# Tuning a minibinder against a SnoaL-like domain-containing protein

The starting design was an 84-residue helical minibinder that set its second, third and fourth helices against a SnoaL-like domain-containing protein. All structures and outcomes here were computed from predictions of the binding interface, not measured.

Target sequence: MSPKEIIEQFVEAFNKADYNSLANLYATDAINHQVAEGPITGRENIRKMFKLAFETADMICIVENIFEDNEWGILEWKDPLGLRGCGLFHIKRGKIAFQRGYWDKLSFLRLHNLPLPTK

Starting binder sequence: GSKELVDKLAAAIKANDTDKAAEIFKAIIEYAKESLENAEELHKLVMDLYIKAQNSDDTTLSMNFWTRILGLLVSRLAKIAKEF

Here is the predicted structure of the unmutated complex.
């Protein structure tokens, strides 16, 4: 499967809140690095984090663009509140081996009416 | 009640027990939907927990993730309260 096809499956599973299908797209030792938070290593840790996120909020990914170059895919997305982000996906042997997500933390706080940290 | 649920959530976060935290999140959301009073009380208590997490000396990956999850829960509790 191409990186673009894997990203399309990722978005489909994400929008169904199907954390098991999502986790199975990752390699066993995959890294999911959301820059605003830090890296999460391992398929099972990634599964647990998706499960918790889906239990907390109705999470929807709206695709803006999907690009690919060899083993890499790029997903540009937004959510229903208007938060925008970009994810890089390195696909190896049909699995996500590495993912890095960029989204603006200040925009997240503003869109959710959350206070800025005091430090 | 609300205090008990939020105390259990804080303990699950401290233990980094994501399965337990998910159960408690569901219970918090269900309890918030029962009344405006419950939603407002839970919103205040979870916001206090969020602020504590956000300003914690703990900069680990786990705490950064929990802080975002708590923020999403605060946001959802505010939305539930507005629906009354």
């Amino acid at each position: 499967m191409s990186p673009k096809e894997i990203i399309e499956q990722f978005v489909e599973a994400f929008n169904k809140a199907d954390y098991n299908s999502l986790a199975n797209l990752y390699a066993t030792d995959a890294i999911n690095h959301q820059v605003a938070e830090g890296p999460i290593t391992g398929r099972e840790n990634i599964r647990k984090m998706f499960k918790l996120a889906f239990e907390t909020a109705d999470m929807i990914c709206i695709v803006e663009n999907i690009f690919e170059d060899n083993e890499w895919g790029i997903l540009e997305w937004k959510d229903p509140l208007g938060l925008r982000g970009c994810g890089l996906f390195h696909i190896k042997r049909g699995k996500i081996a590495f993912q890095r997500g960029y989204w603006d933390k200040l925009s997240f706080l503003r869109l959710h009416n959350l206070p800025l940290p005091t430090k | 009640g609300s205090k008990e649920l939020v105390d259990k959530l804080a303990a699950a976060i401290k233990a980094n027990d994501t399965d337990k935290a998910a159960e408690i999140f569901k219970a918090i959301i269900e309890y918030a939907k029962e009344s405006l009073e419950n939603a407002e009380e839970l919103h205040k208590l979870v916001m206090d927990l969020y602020i504590k997490a956000q300003n914690s000396d703990d900069t680990t990956l786990s705490m950064n993730f929990w802080t975002r999850i708590l923020g999403l829960l605060v946001s959802r509790l505010a939305k539930i309260a507005k629906e009354f």

Binder helix 2 lay along the target helix carrying Lys48, Leu52 and Thr56, while helix 3 followed the target loop from Leu114 to Thr118. Helix 4 reached from target Glu37 and Pro39 to target Phe108 and His112. Below, residues belong to the binder unless marked as the target's.

## 1. Positions 68 and 72

The first mutant had tyrosine in place of Arg68, which formed a salt bridge with target Glu37, and threonine in place of Leu72, which touched target Ala57 and Phe108. The modelled interaction was essentially unchanged. Tyr68 lost the bridge but, like arginine, rested against target Glu37, Trp103 and Phe108, suggesting that packing could suffice here. Thr72 kept only target Phe108.

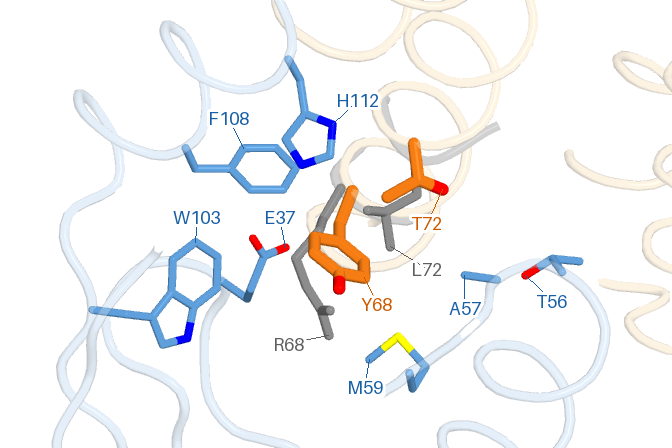
Tyrosine in place of Arg68 and threonine in place of Leu72 near target Glu37 and Phe108, with old side chains gray, new ones orange and target residues blue. Dashes in these pictures mark polar contacts in a single prediction; the text counts only contacts that most of the models share.

## 2. Positions 25 and 50

Histidine went in place of Phe25, which touched target Leu52 and Thr56, and glutamate in place of Tyr50, which lay against target Leu114 and Pro115. The modelled interaction became far weaker. The binder could not be placed reliably, so no contacts explained the loss.

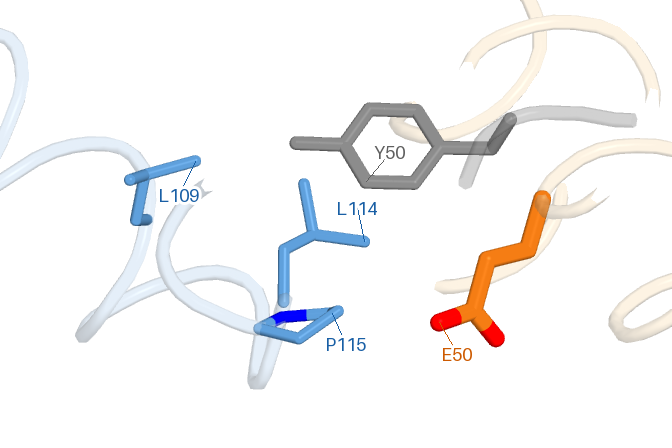
Glutamate in place of Tyr50, overlaid on the earlier design's pose near target Leu114 and Pro115.

## 3. Positions 50 and 71

This mutant carried phenylalanine in place of Tyr50, beside target Leu114 and Pro115, and leucine in place of Gly71, which grazed target Leu114. The result was a much weaker modelled interaction. Leu71 reached target Phe108 and Leu114, but Phe50 had no stable contact, and Arg68 left target Trp103 and Phe108. Added bulk at 71 may have displaced nearby side chains.

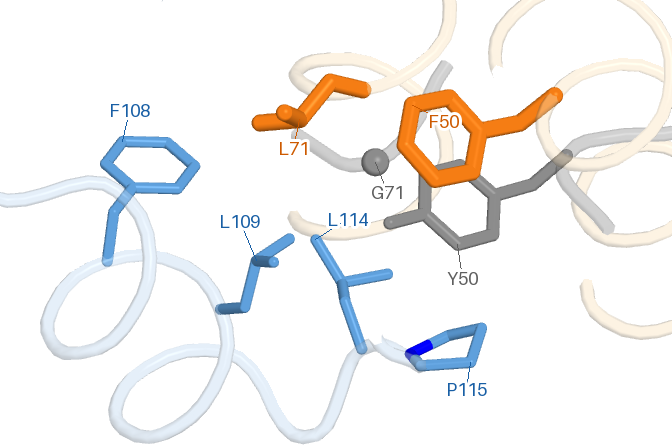
Phenylalanine in place of Tyr50 and leucine in place of Gly71, near target Phe108 and Leu114.

## 4. Positions 18, 54 and 68

Tryptophan went in place of Thr18, which touched target Lys48; tyrosine in place of Gln54, hydrogen-bonded to the backbone of target Pro115; and leucine in place of Arg68, the partner of target Glu37. The modelled interaction held about level. Trp18 added target Ile40, Met49 and Leu52, Tyr54 met target Lys105, Leu109 and Pro117, and Leu68 retained target Glu37 and Phe108. New packing may have offset lost polar contacts.

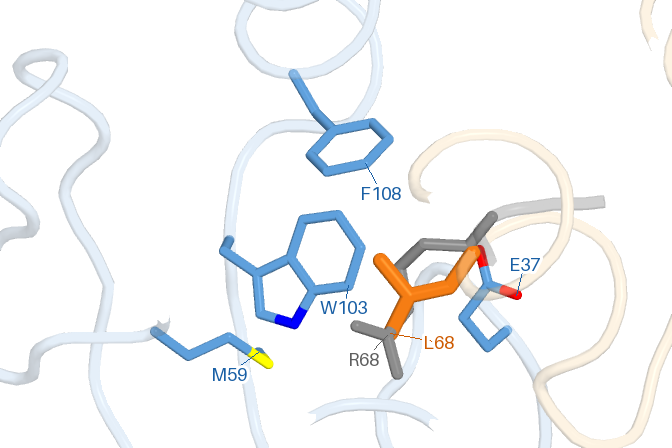
Leucine in place of Arg68, near target Glu37, Trp103 and Phe108.

## 5. Positions 25, 54 and 68

The changes were aspartate in place of Phe25, valine in place of Gln54 and histidine in place of Arg68, whose partners had included target Leu52, Pro115 and Glu37, respectively. The modelled interaction weakened sharply. With no dependable bound arrangement, the cause remained unclear.

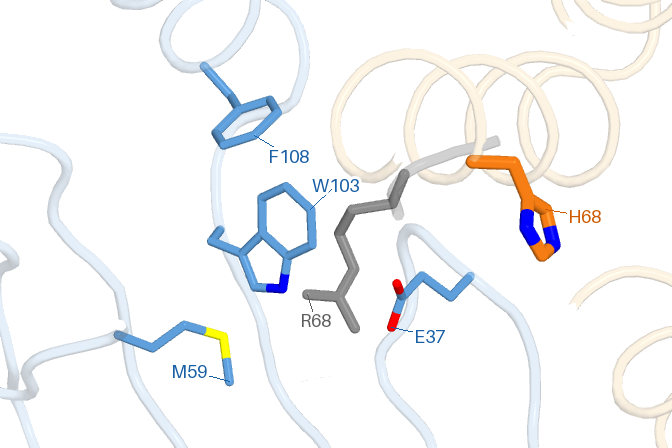
Histidine in place of Arg68, near target Glu37, Trp103 and Phe108.

## 6. Positions 22, 55 and 76

Methionine went in place of Ala22, which brushed target Leu52 and Glu55; glutamate in place of Asn55, hydrogen-bonded to target Thr118; and glycine in place of Arg76, hydrogen-bonded to the backbone of target Thr56. This left the modelled interaction far weaker. Met22 settled against target Leu52 and Glu55, but positions 55 and 76 both lost their bonds to the target backbone. Those losses, or glycine's tendency to loosen helices, could have been responsible.

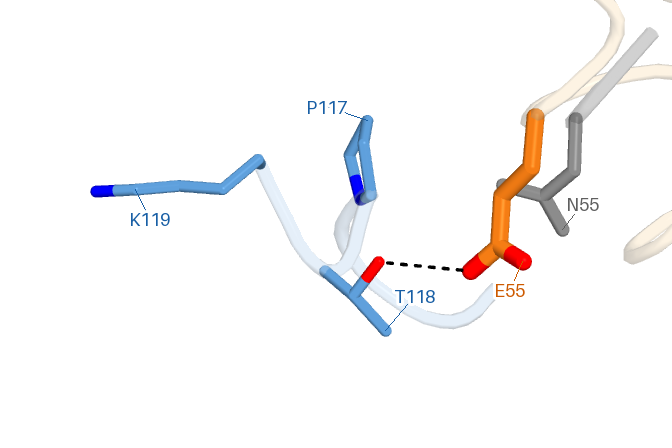
Glutamate in place of Asn55, near target Thr118 and Lys119.

## 7. Positions 26, 54 and 68

This mutant had threonine in place of Lys26, valine in place of Gln54 and glutamate in place of Arg68. The old residues made polar contacts with target Glu55, Pro115 and Glu37, respectively. The modelled interaction got weaker. Those polar contacts disappeared, and although Glu68 paired with target Lys105, it left target Trp103 and Phe108 and sat near the negative charge of target Glu37. Repulsion and lost packing plausibly contributed.

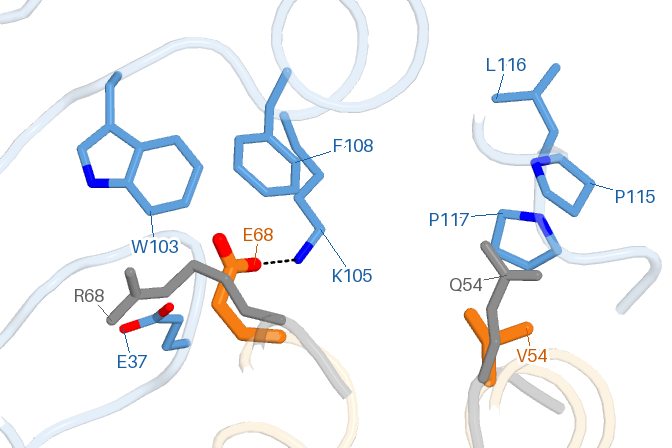
Glutamate in place of Arg68 and valine in place of Gln54, near target Glu37, Lys105 and Pro117.

## 8. Positions 21 and 55

Valine went in place of Ala21, which skimmed target Leu52, and serine in place of Asn55, bonded to the backbone and side chain of target Thr118. The modelled interaction stayed much the same. Val21 leaned on target Leu52, perhaps compensating as Ser55 kept only the side-chain hydrogen bond.

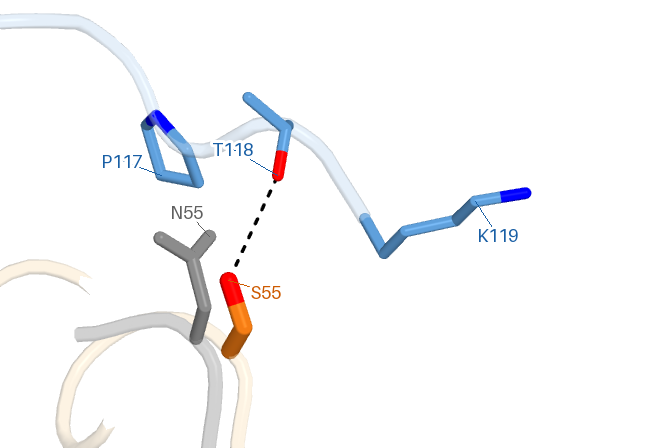
Serine in place of Asn55, near target Pro117 and Thr118.

## 9. Positions 18, 26 and 73

Here valine stood in place of Thr18, beside target Lys48; alanine in place of Lys26, paired with target Glu55; and valine in place of Leu73, which grazed target Thr56. There was little difference in the modelled interaction. Val18 added target Leu52, and Val73 rested on target Thr56. Ala26 made no lasting contact, suggesting that the salt bridge was dispensable.

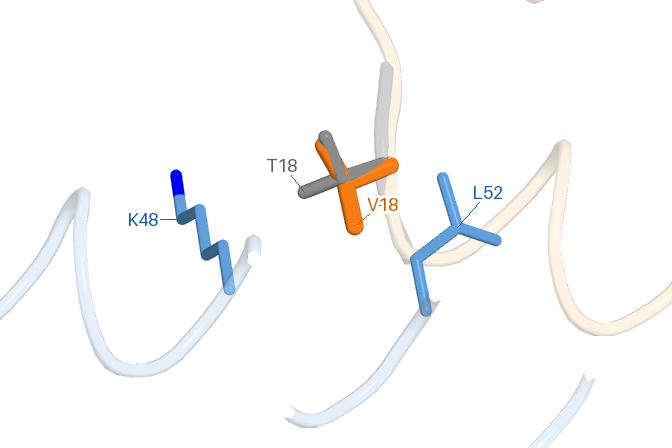
Valine in place of Thr18, near target Lys48 and Leu52.

## 10. Positions 25, 68 and 71

Isoleucine went in place of Phe25, which touched target Leu52 and Thr56; threonine in place of Arg68, which spanned target Glu37, Trp103 and Phe108; and tryptophan in place of Gly71, near target Leu114. A weaker modelled interaction followed. Ile25 kept only target Thr56, and Thr68 only target Glu37. Trp71 covered target Phe108, His112 and Leu114, but Leu72 lost target Phe108, again hinting at crowding.

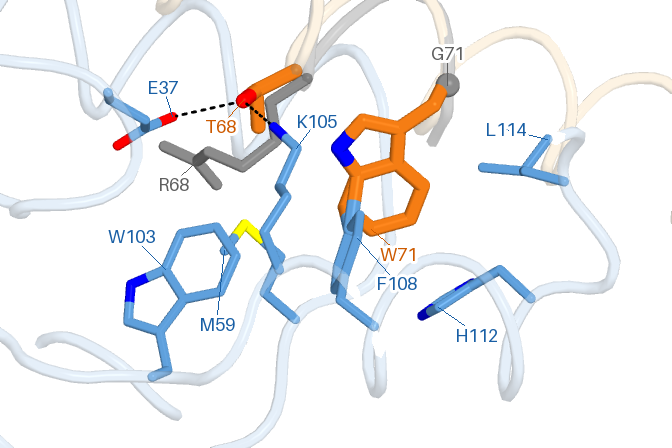
Threonine in place of Arg68 and tryptophan in place of Gly71, near target Glu37, Phe108 and His112.

## 11. Positions 26, 50 and 75

The mutant combined isoleucine in place of Lys26, paired with target Glu55; arginine in place of Tyr50, against target Leu114 and Pro115; and glutamate in place of Ser75, hydrogen-bonded to target His112. Its modelled interaction was much weaker. Ile26 lost contact, Glu75 preserved the hydrogen bond, and Arg50 lost target Pro115. A charged side chain at 50 probably suited that nonpolar patch poorly.

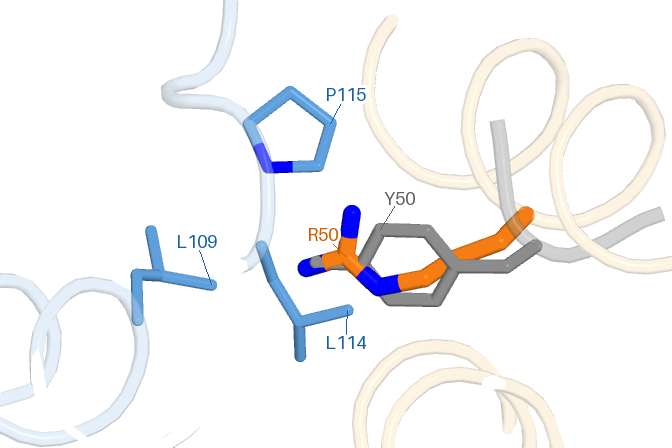
Arginine in place of Tyr50, near target Leu114 and Pro115.

## 12. Positions 25 and 54

Tryptophan went in place of Phe25, beside target Leu52 and Thr56, and leucine in place of Gln54, bonded to the backbone of target Pro115. The modelled interaction hardly shifted, leaving the start as the best design so far. Trp25 kept target Thr56, and Leu54 lay against target Leu116 and Pro117. Tyr50 now hydrogen-bonded to the backbone of target Pro115, possibly standing in for glutamine.

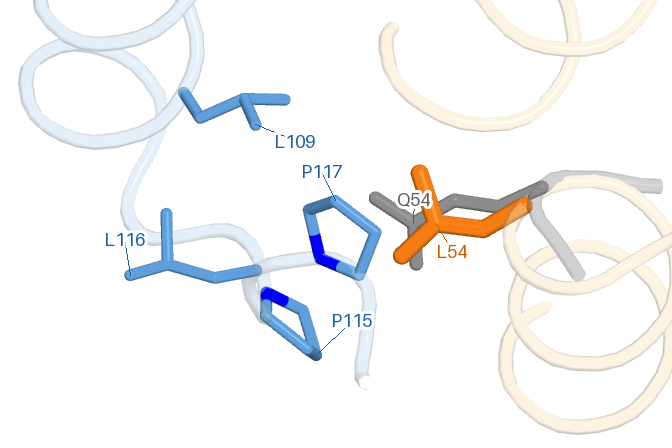
Leucine in place of Gln54, near target Pro115, Leu116 and Pro117.

## 13. Positions 61 and 66

This mutant had proline in place of Leu61, which touched target Pro39 and Ile40, and phenylalanine in place of Trp66, which touched target Leu52. The modelled interaction became far stronger, and both changes were carried forward in the best design so far.

Both residues kept those partners, and Pro61 added target Gly38. Elsewhere, Thr18 gained target Leu52 and Leu72 gained target His112, while Lys26 lost its salt bridge. Proline may have stiffened the beginning of helix 4 against the target loop, or the smaller ring at 66 may have seated better, but neither change was tested alone.

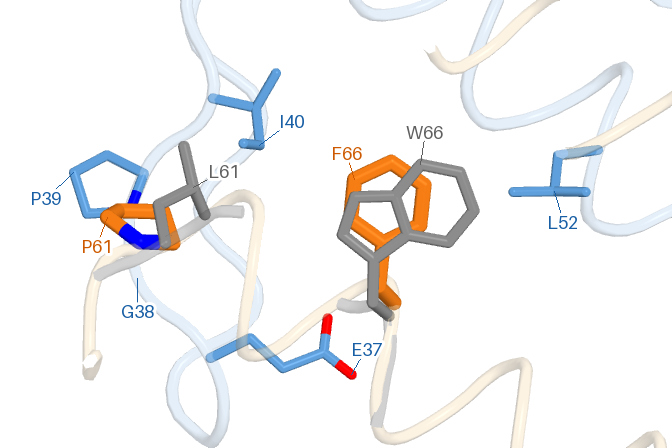
Proline in place of Leu61 and phenylalanine in place of Trp66, near target Gly38, Pro39, Ile40 and Leu52.

## 14. Positions 25, 54 and 71

Isoleucine went in place of Phe25, against target Leu52 and Thr56; leucine in place of Gln54, bonded to target Pro115; and tyrosine in place of Gly71, which brushed target Leu114. Compared with the best design so far, the modelled interaction weakened. Leu54 lined target Pro115 to Pro117, and Tyr71 reached target Phe108, Leu109 and Leu114. However, Leu72 lost target Phe108 and His112, and Pro61 lost target Ile40. Bulk at 71 again seemed to disrupt existing packing.

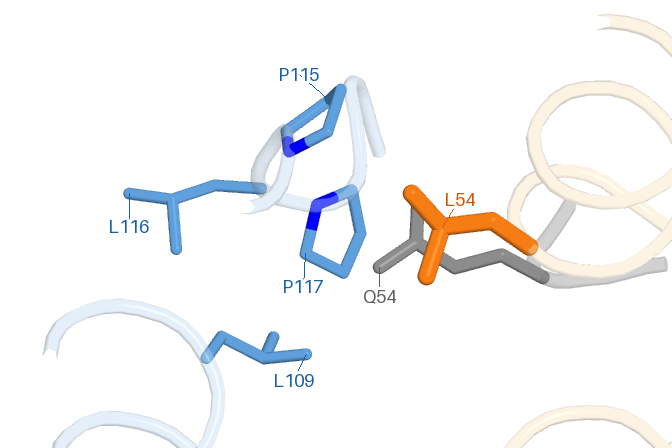
Leucine in place of Gln54, near target Leu109, Pro115 and Pro117.

## 15. Positions 18, 25 and 75

The changes were isoleucine in place of Thr18, against target Lys48 and Leu52; glutamate in place of Phe25, against target Leu52 and Thr56; and histidine in place of Ser75, hydrogen-bonded to target His112. Together they strengthened the modelled interaction, making this the best design so far.

Ile18 added target Met49, Glu25 hydrogen-bonded to target Thr56, and His75 maintained the bond to target His112. Arg76 also gained a bond to the backbone of target Glu55. Broader nonpolar packing and new hydrogen bonds along the same target helix may both have helped.

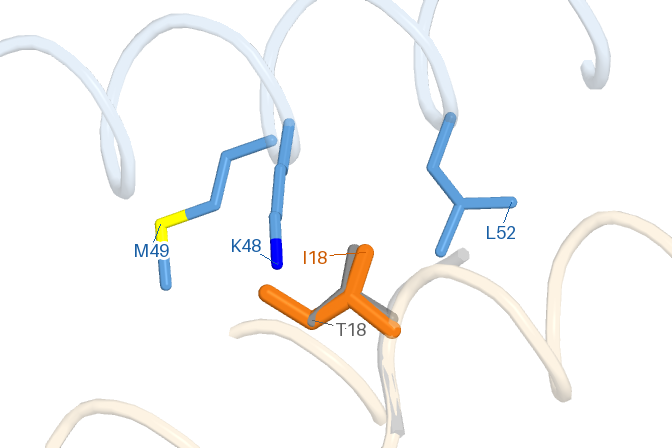
Isoleucine in place of Thr18, near target Lys48, Met49 and Leu52.

## 16. Positions 50 and 75

Histidine went in place of Tyr50, against target Leu114 and Pro115, and serine in place of His75, bonded to target His112. The modelled interaction remained comparable, and neither change was kept. His50 held target Leu114, while Ser75 preserved the hydrogen bond. Another flat, polar ring thus seemed acceptable at 50, and histidine seemed inessential at 75.

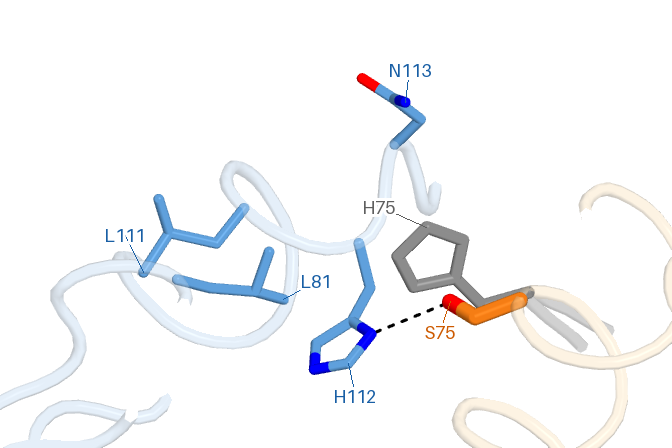
Serine in place of His75, near target Leu111 and His112.

## 17. Positions 50, 72 and 73

This mutant had glutamate in place of Tyr50, against target Leu114 and Pro115; alanine in place of Leu72, against target Ala57 and Phe108; and isoleucine in place of Leu73, which grazed target Thr56. The modelled interaction weakened greatly. Glu50 lost target Pro115 and Ala72 lost both partners, while Ile73 sat much as leucine had. Stripping packing from two nonpolar patches was the likely cause.

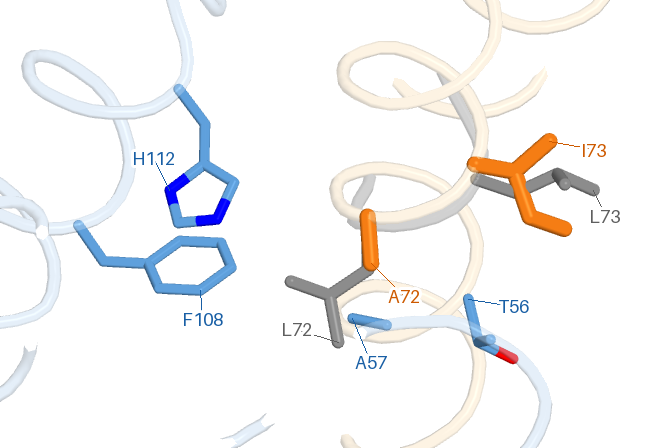
Alanine in place of Leu72 and isoleucine in place of Leu73, near target Thr56, Ala57 and Phe108.

## The final design

Mutant 15 was the best overall, with a confidently predicted interface and a modelled interaction far stronger than the start's. It carried Pro61 and Phe66 from mutant 13, plus Ile18, Glu25 and His75.

Final binder sequence: GSKELVDKLAAAIKANDIDKAAEIEKAIIEYAKESLENAEELHKLVMDLYIKAQNSDDTTPSMNFFTRILGLLVHRLAKIAKEF

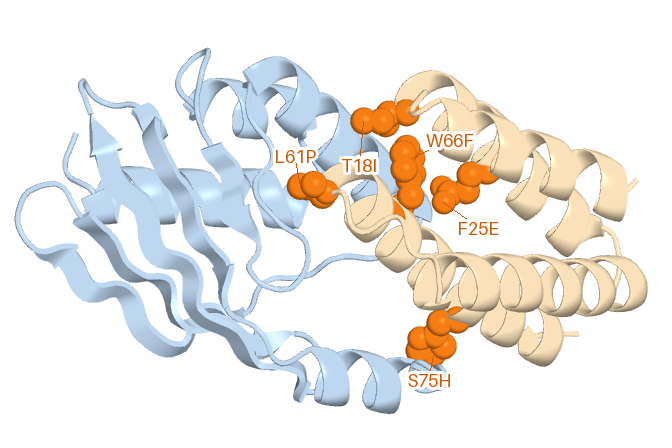
The whole final complex, with the target pale blue, the binder pale orange and side chains that differ from the start as orange spheres.

## What this target wants from a binder

The predictions favored a largely nonpolar face on helix 4: Pro61 against the target loop at Gly38 to Ile40, Phe65, Phe66 and Ile69 around target Leu52, and Leu72 against target Ala57 and Phe108. Position 68 appeared to need a side chain that reached target Phe108, as arginine, tyrosine and leucine did. On the other helices, they favored isoleucine at 18 and tyrosine or histidine at 50.

Around that packing, the preferred model placed hydrogen-bonding residues at 25 and 76 for target Thr56, at 55 for target Thr118, at 64 for target Glu37 and at 75 for target His112. The Lys26 salt bridge and the Gln54 hydrogen bond looked replaceable.

Because changes always came in groups, the warnings are inferences. The predictions disfavored mutants with bulk in place of Gly71, a charged residue at 50, glutamate, threonine or histidine at 68, alanine at 72 or glycine at 76. Above all, they favored adding contacts while leaving the packing on target Leu52, Phe108 and Leu114 largely intact.